# Side-chain replacements in a minibinder against a PilT domain protein

The target was a PilT protein domain protein from Alphaproteobacteria.

Target sequence: MNVRILVDTNVFLYSRDGRFPTKQAQASAWLKAMAHLNVMVTSQQVAGEHQNAAIRKLGTPLATAAAASSELLRWCPGVMQVADTLRALDIQCRRNTQWWDAAHISFALANGCTHFLTEDRMSSREIEGLHLVDPFEITPEAFFEQA

Starting binder sequence: QDEKEAKKVKKKLDEFLKEVLEARKKDDDEELIKLLKRFIKDVKDYAKKHAKELYELLKEAEESIKDPDDESSIFLFLFLFIMFVAKASQ

Predicted starting complex, target first:
């Protein structure tokens, strides 16, 4: 199976957010499955977004958030190159996506990702060959059982 | 009695976080795994009595640690427990 999944920051945040227990449980199940199958991908952008959101949304102390955010980099395969940023700008113009989403998509494509796991509802389930999957509309068990 | 046990566990949570932060400064993965193993051991009995959902997560982490080839799962549990301790420690 050649699945590689870029994980949106919100999946990590929901996994530790007791205010949304159903989403917390399903986000945790996705993370565990992806880690076990070794198909999880993050980015410097995901780690930075997590740092900011953990502090502002979850009230996590600064140094503690940094420790958690730095662990996310274990699944980061590379850095955003100038060419990747140029592609993200092109995607934003052609698809009218929000900048940060276009940046995620470009990074995912540059690093061989097949899927982008995100709750965000973009105009299409597939952008530039990347399949968008909502972690709360399909379970990891159902997703990984399909051929 | 329960308050005394909870206070002792909270002290261990604070120690875990402090030691994780120091190990992260040194990029010392072996120490991080040792700290995770000790955290599971220190908290498991308390969680069994008072926090069934945490207890089940600790059991899953314990099983993952037995398979050293599954480093990805081991470090995911480290992330999850850092975030858990952050919430519990203030």
């Amino acid at each position: 199976m050649n699945v590689r999944i870029l994980v949106d920051t919100n999946v990590f945040l929901y996994s530790r957010d007791g205010r949304f227990p159903t989403k917390q449980a399903q986000a945790s199940a996705w993370l565990k499955a992806m880690a076990h199958l070794n198909v999880m991908v993050t980015s410097q952008q995901v780690a930075g977004e997590h740092q900011n959101a953990a502090i502002r949304k979850l009230g996590t102390p600064l140094a503690t958030a940094a420790a958690a955010s730095s662990e996310l980099l274990r699944w980061c395969p590379g850095v955003m190159q100038v060419a990747d940023t140029l592609r993200a700008l092109d995607i934003q113009c052609r698809r009218n996506t929000q900048w940060w989403d276009a940046a995620h998509i470009s990074f995912a494509l540059a690093n061989g990702c097949t899927h982008f796991l995100t709750e965000d509802r973009m105009s299409s389930r597939e952008i530039e060959g990347l399949h968008l999957v909502d972690p709360f509309e399909i379970t990891p068990e159902a997703f990984f059982e399909q051929a | 009695q329960d308050e005394k046990e909870a206070k002792k566990v909270k002290k261990k949570l604070d120690e875990f976080l402090k030691e994780v932060l120091e190990a992260r400064k040194k990029d010392d993965d072996e120490e991080l795994i040792k700290l995770l193993k000790r955290f599971i051991k220190d908290v498991k009995d308390y969680a069994k009595k008072h926090a069934k959902e945490l207890y089940e997560l600790l059991k899953e982490a314990e099983e993952s640690i037995k398979d050293p080839d599954d480093e990805s799962s081991i470090f995911l549990f480290l992330f999850l427990f850092i975030m858990f301790v952050a919430k519990a420690s203030q």

Every structure and binding outcome described here was predicted by computation, not measured.

## 1. L76→M/F84→I

Per the model, L76→M/F84→I probably impaired recognition of the target severely. In the starting design, our first reference, L76 on binder helix 4 rested against target L31, K32, A35 and W75, while F84 only grazed target R16. The candidate could not be placed on the target with confidence. Losing the well-seated leucine was the more obvious suspect, but neither replacement was tested alone.

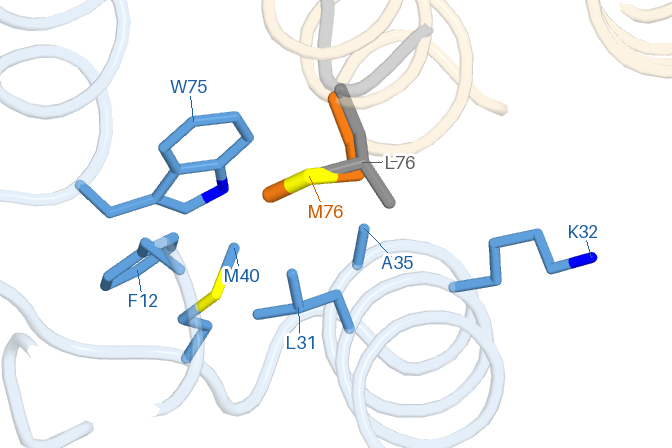
L76→M near target L31, K32, A35 and W75, with the old side chain gray, the new one orange and target residues blue. Here and below, any dashes link polar atoms that lie close in one sampled model; the discussion ignores those that don't recur across predictions.

## 2. L80→F

Edited by L80→F, the binder was expected to bind the target more strongly. Leucine at this helix 4 position had packed only against target R16. Phenylalanine kept that contact and also reached L31 and K32. Arginine and lysine have long hydrocarbon stems beneath their charged tips, and the broad ring probably covered this surface more fully. This candidate became the reference.

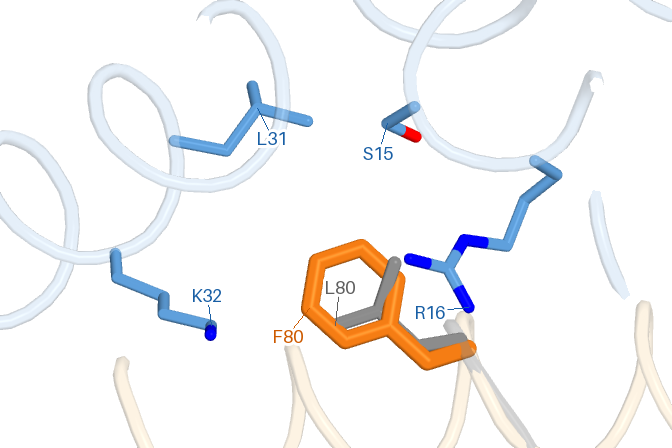
L80→F beside target S15, R16, L31 and K32.

## 3. E60→Q/F77→Y

The change was E60→Q/F77→Y, and the predicted hold on the target was much looser. On binder helix 3, E60 had formed a salt bridge with target K32, which neutral glutamine reduced to a hydrogen bond. Position 77 on helix 4 merely brushed K32 with either ring, and binder S72 lost its hydrogen bond to the backbone of target A35. The missing charge pair may have mattered, though the tyrosine could not be cleared.

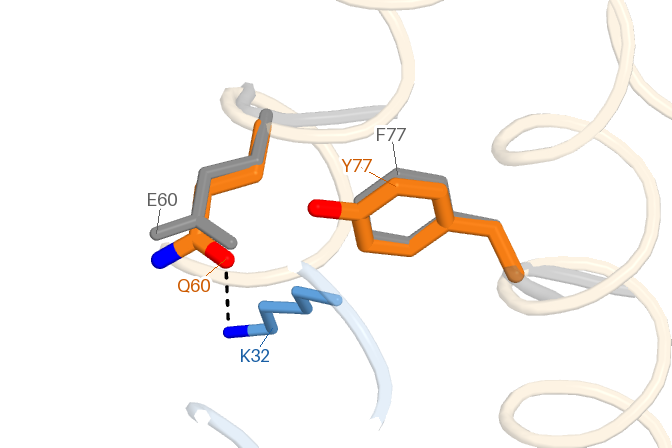
E60→Q/F77→Y around target K32.

## 4. R24→Q

What R24→Q produced, in the prediction, was tighter binding. R24 on binder helix 1 had hydrogen-bonded to the backbone of target S70 and formed a salt bridge with E71, but it also lay close to the positive R74. Glutamine packed against target A67 and hydrogen-bonded to its backbone and to E71. Keeping polar contacts while shedding the repulsion plausibly outweighed the lost salt bridge. The reference now carried Q24 as well as F80.

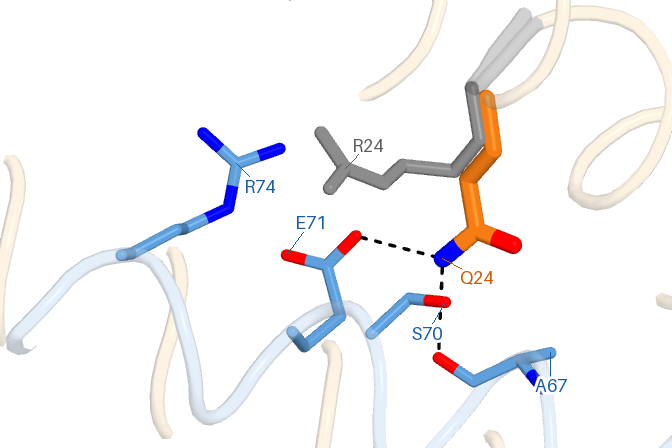
R24→Q among target A67, S70, E71 and R74.

## 5. L17→V/A86→G

The sequence containing L17→V/A86→G bound the target more tightly in the model. Both side chains had packed against target T64. Valine on helix 1 still did, whereas glycine on helix 4 only skimmed T60, P61 and T64. Binder L21 gained contact with target A63 and binder Q90 with G59, while binder F79 left R16. Smaller residues may have let the helices settle differently, but neither replacement could be credited separately. Both entered the reference.

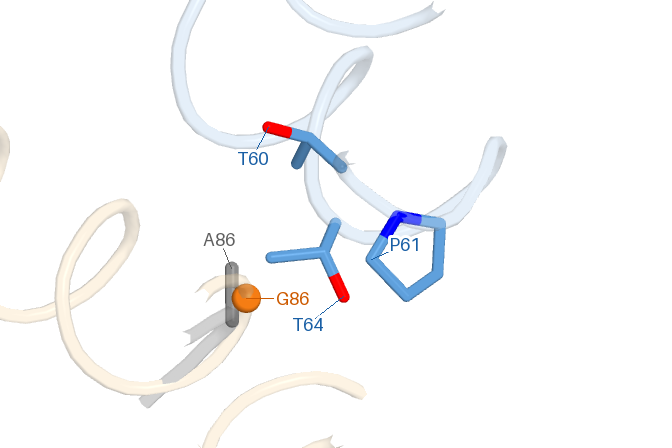
A86→G facing target T60, P61 and T64.

## 6. D70→N

According to the model, D70→N probably left recognition of the target intact. D70, in the binder loop before helix 4, had hydrogen-bonded to target H36. Asparagine, similar in shape but uncharged, hardly met the histidine. Neither the charge nor that bond therefore seemed essential. With no clear gain, the reference kept D70.

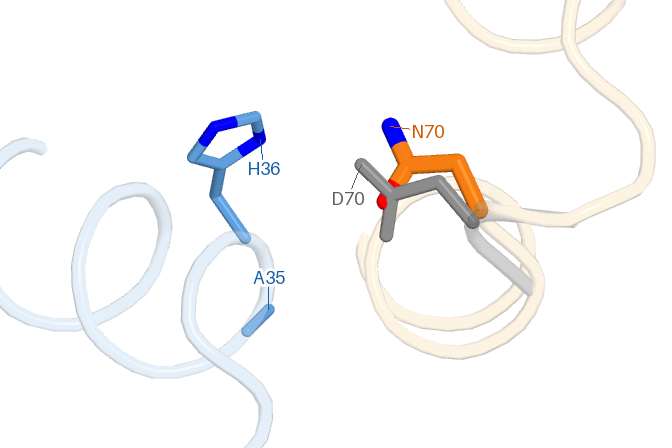
D70→N next to target A35 and H36.

## 7. F79→H

With F79→H, the binder was predicted to bind far less strongly. F79 on helix 4 had nestled among target F12, H50, A68 and L72. Histidine still touched F12, A68 and L72 and hydrogen-bonded to H50. Elsewhere, binder V17 gained contact with target A63, and binder Q90 stopped packing on G59. A polar ring must give up water to enter a largely hydrophobic pocket, and the new bond probably did not repay that cost.

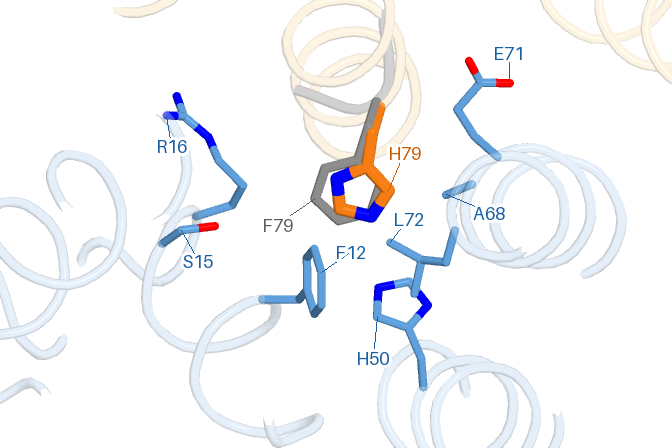
F79→H surrounded by target F12, H50, A68 and L72.

## 8. D29→F/E60→D

Here the change was D29→F/E60→D, and the computed hold was looser. D29 on binder helix 2 had formed a salt bridge with target R74, whereas phenylalanine found no lasting partner. The shorter D60 kept the bridge to target K32. Binder D27 took over the pairing with R74 and binder F79 regained R16, evidently without making up the difference. Losing D29 was a plausible cause, but aspartate also favors helices less than glutamate does, so either replacement could have contributed.

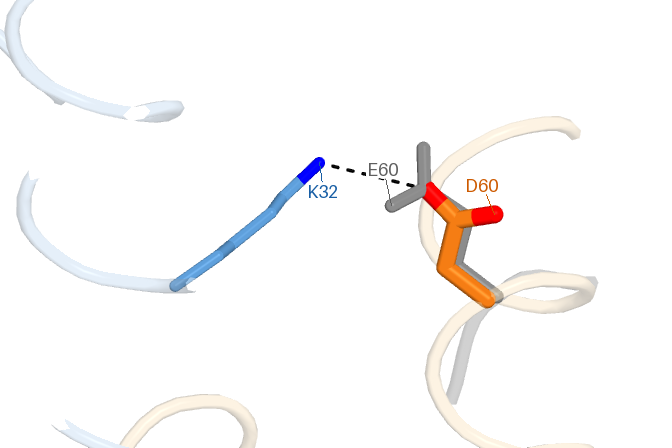
E60→D opposite target K32.

## 9. L57→D

What L57→D yielded was essentially unaltered predicted binding. Leucine on binder helix 3 had lain just within reach of target R16 and K32, and aspartate formed salt bridges with both. The contacts alone did not explain the lack of benefit. Charged groups already interact well with water, so pairing them can bring little net gain. L57 stayed in the reference.

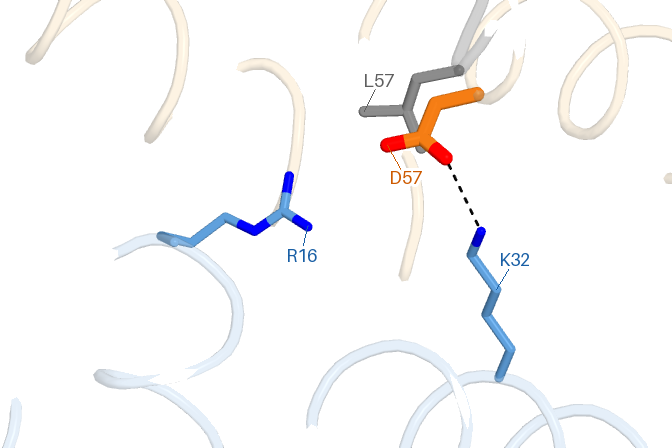
L57→D near target R16 and K32.

## 10. L76→R

The sequence containing L76→R was modelled as binding much more loosely. Leucine had fitted against target L31, K32 and A35, but with arginine no reliable arrangement of the complex emerged. There were thus no new contacts to interpret. A long, positive side chain was probably ill suited to a mostly nonpolar patch bordered by a lysine.

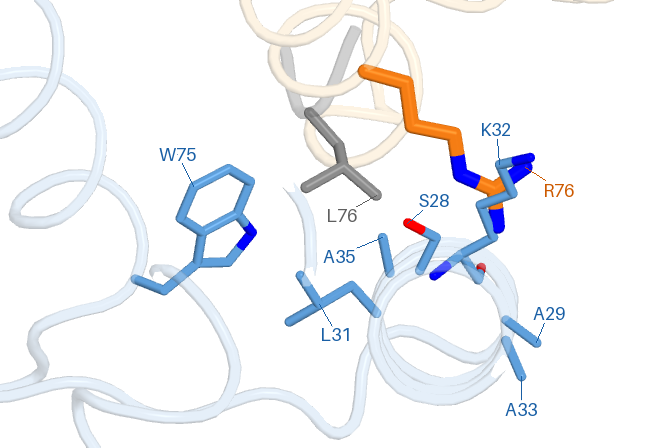
L76→R laid onto the reference's pose, near target L31, K32, A35 and W75.

## 11. L76→I/F80→L

Per the model, L76→I/F80→L probably impaired recognition of the target. Isoleucine at 76 kept target L31 and A35 but exchanged K32 for W75. Leucine at 80 retreated to target R16 alone, giving up L31 and K32. This undid the replacement that had helped in candidate 2, making the lost ring the likelier cause, although the pair did not isolate it.

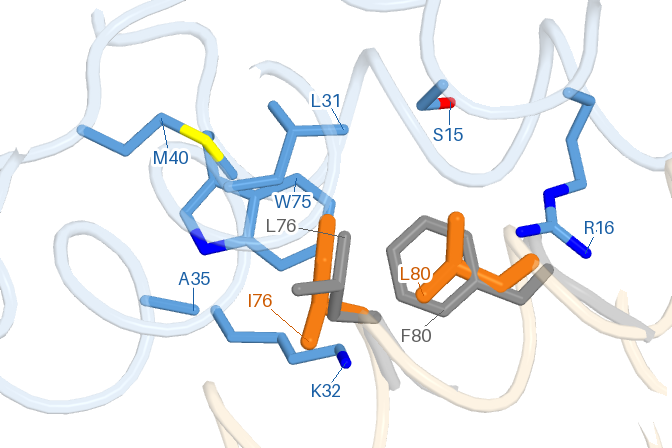
L76→I/F80→L against target R16, L31, K32, A35 and W75.

## 12. D70→N/L76→I

Edited by D70→N/L76→I, the binder was expected to bind about as strongly as the reference. I76 again traded target K32 for W75. N70 now hydrogen-bonded to the target backbone at A35 and H36 and packed against N38. Binder D69 engaged H36 and binder F79 touched R16, while binder S72 lost contacts with A35, N38 and W75. Isoleucine thus appeared tolerable with F80 present, strengthening the suspicion that F80→L had hurt candidate 11. Neither replacement was retained.

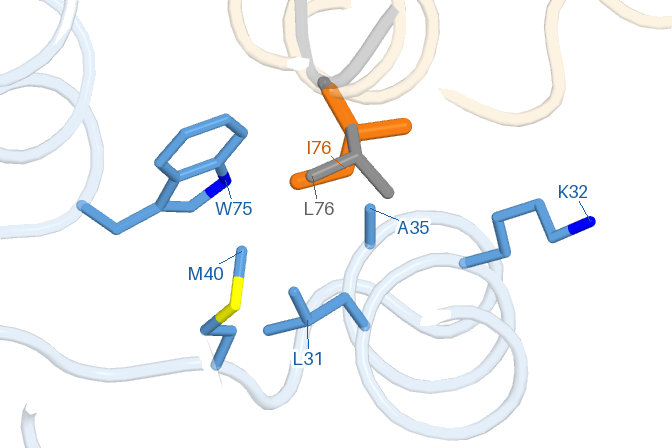
L76→I beside target L31, K32, A35 and W75.

## 13. Q24→L

The change was Q24→L, and the predicted hold on the target loosened. Leucine on binder helix 1 still packed against target A67 but could not make glutamine's hydrogen bonds to the A67 backbone and E71. Taken with candidate 4, this suggested that removing arginine's charge was only part of the story: the site seemed to prefer a side chain both neutral and polar.

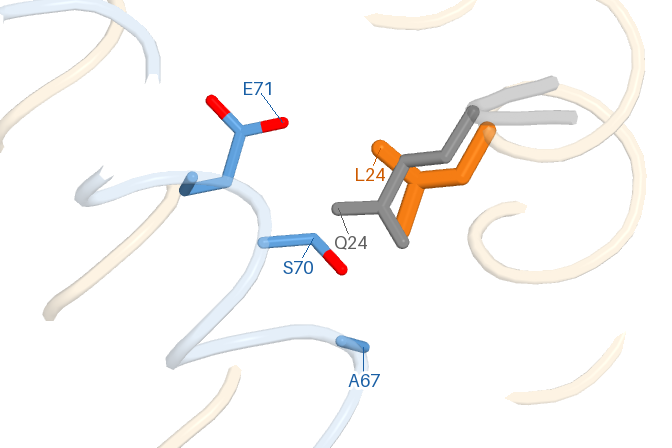
Binder Q24→L facing target A67, S70 and E71.

## 14. E53→K

What E53→K produced in the model was far weaker binding. E53 on binder helix 3 had hydrogen-bonded to the target's own Q24, and with lysine the binder had no dependable position on the target. That bond alone hardly explained so large an effect. Reversing the charge may also have been unfavorable on a helix facing the positive target residues R16 and K32.

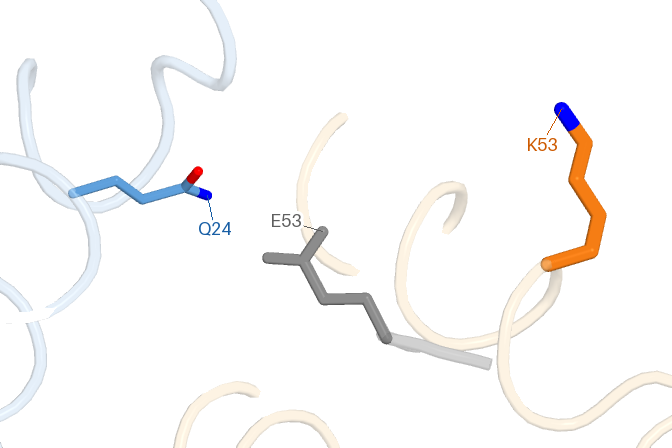
E53→K laid onto the reference's pose, near target Q24.

## 15. D70→I

The sequence containing D70→I was predicted to bind much more loosely. Isoleucine lost aspartate's hydrogen bond to target H36 and made no stable contact. Binder D67 and D69 picked up H36 and N38 respectively, while distant binder V17 lost target T64 and binder L21 lost A63 and A67. Asparagine had given up the same bond harmlessly in candidate 6, so the bond was an unlikely explanation. The branched, hydrophobic residue may instead have reshaped the loop and shifted the binder.

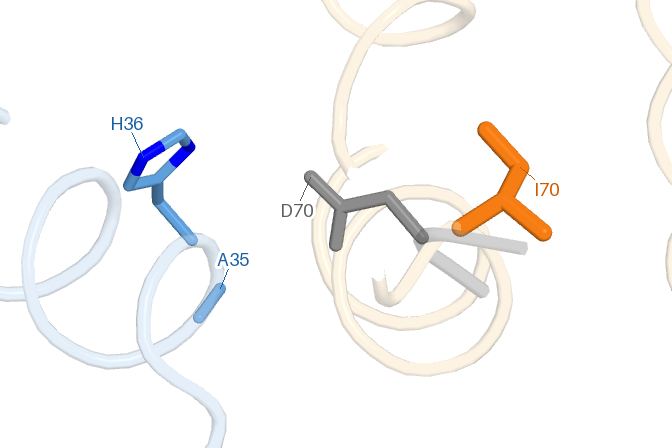
D70→I next to target A35 and H36.

## 16. E53→R/E60→P

By the model's account, E53→R/E60→P probably impaired recognition severely. These helix 3 glutamates had supplied the hydrogen bond to target Q24 and the salt bridge to target K32, and no trustworthy complex was obtained without them. Arginine repeated the charge reversal of candidate 14, while proline removed a charge and tends to disrupt helices. Either might have been enough.

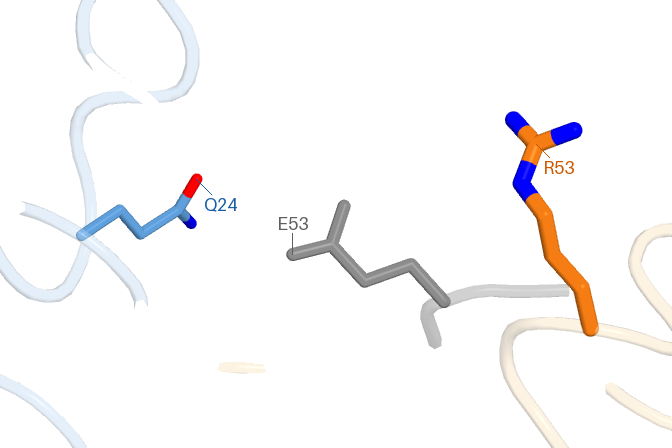
E53→R laid onto the reference's pose, near target Q24.

## What the predictions favored

The best design overall was candidate 5, carrying L17→V/R24→Q/L80→F/A86→G. It was predicted to bind far better than the starting design, with a confidently modelled interface.

Final binder sequence: QDEKEAKKVKKKLDEFVKEVLEAQKKDDDEELIKLLKRFIKDVKDYAKKHAKELYELLKEAEESIKDPDDESSIFLFLFFFIMFVGKASQ

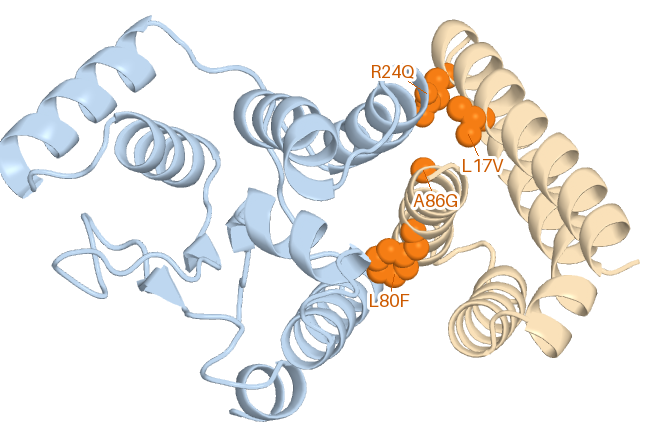
The final complex, with the target pale blue, the binder pale orange and side chains that differ from the start shown as orange spheres.

The predictions favored a hydrophobic face on binder helix 4. This meant phenylalanine at 79 in the pocket of target F12, H50, A68 and L72, phenylalanine at 80 across R16, L31 and K32, and leucine or possibly isoleucine at 76 against L31 and A35. Binder F75, L78, I82 and M83 completed the face but were never varied. Near target T64, the smaller V17 and G86 were favored as a pair.

Around this core, the model preferred a neutral hydrogen-bonding residue at binder 24, glutamate at 53, and aspartate or asparagine at 70. Binder D29 and E60, paired with target R74 and K32, looked worth keeping, though they were only replaced in combinations. Extra salt bridges from position 57 offered no clear gain. The choices to avoid were positive charge at binder 24, 53 or 76, a polar ring at 79, a smaller leucine at 80, and aliphatic side chains in place of the polar ones at 24 or 70.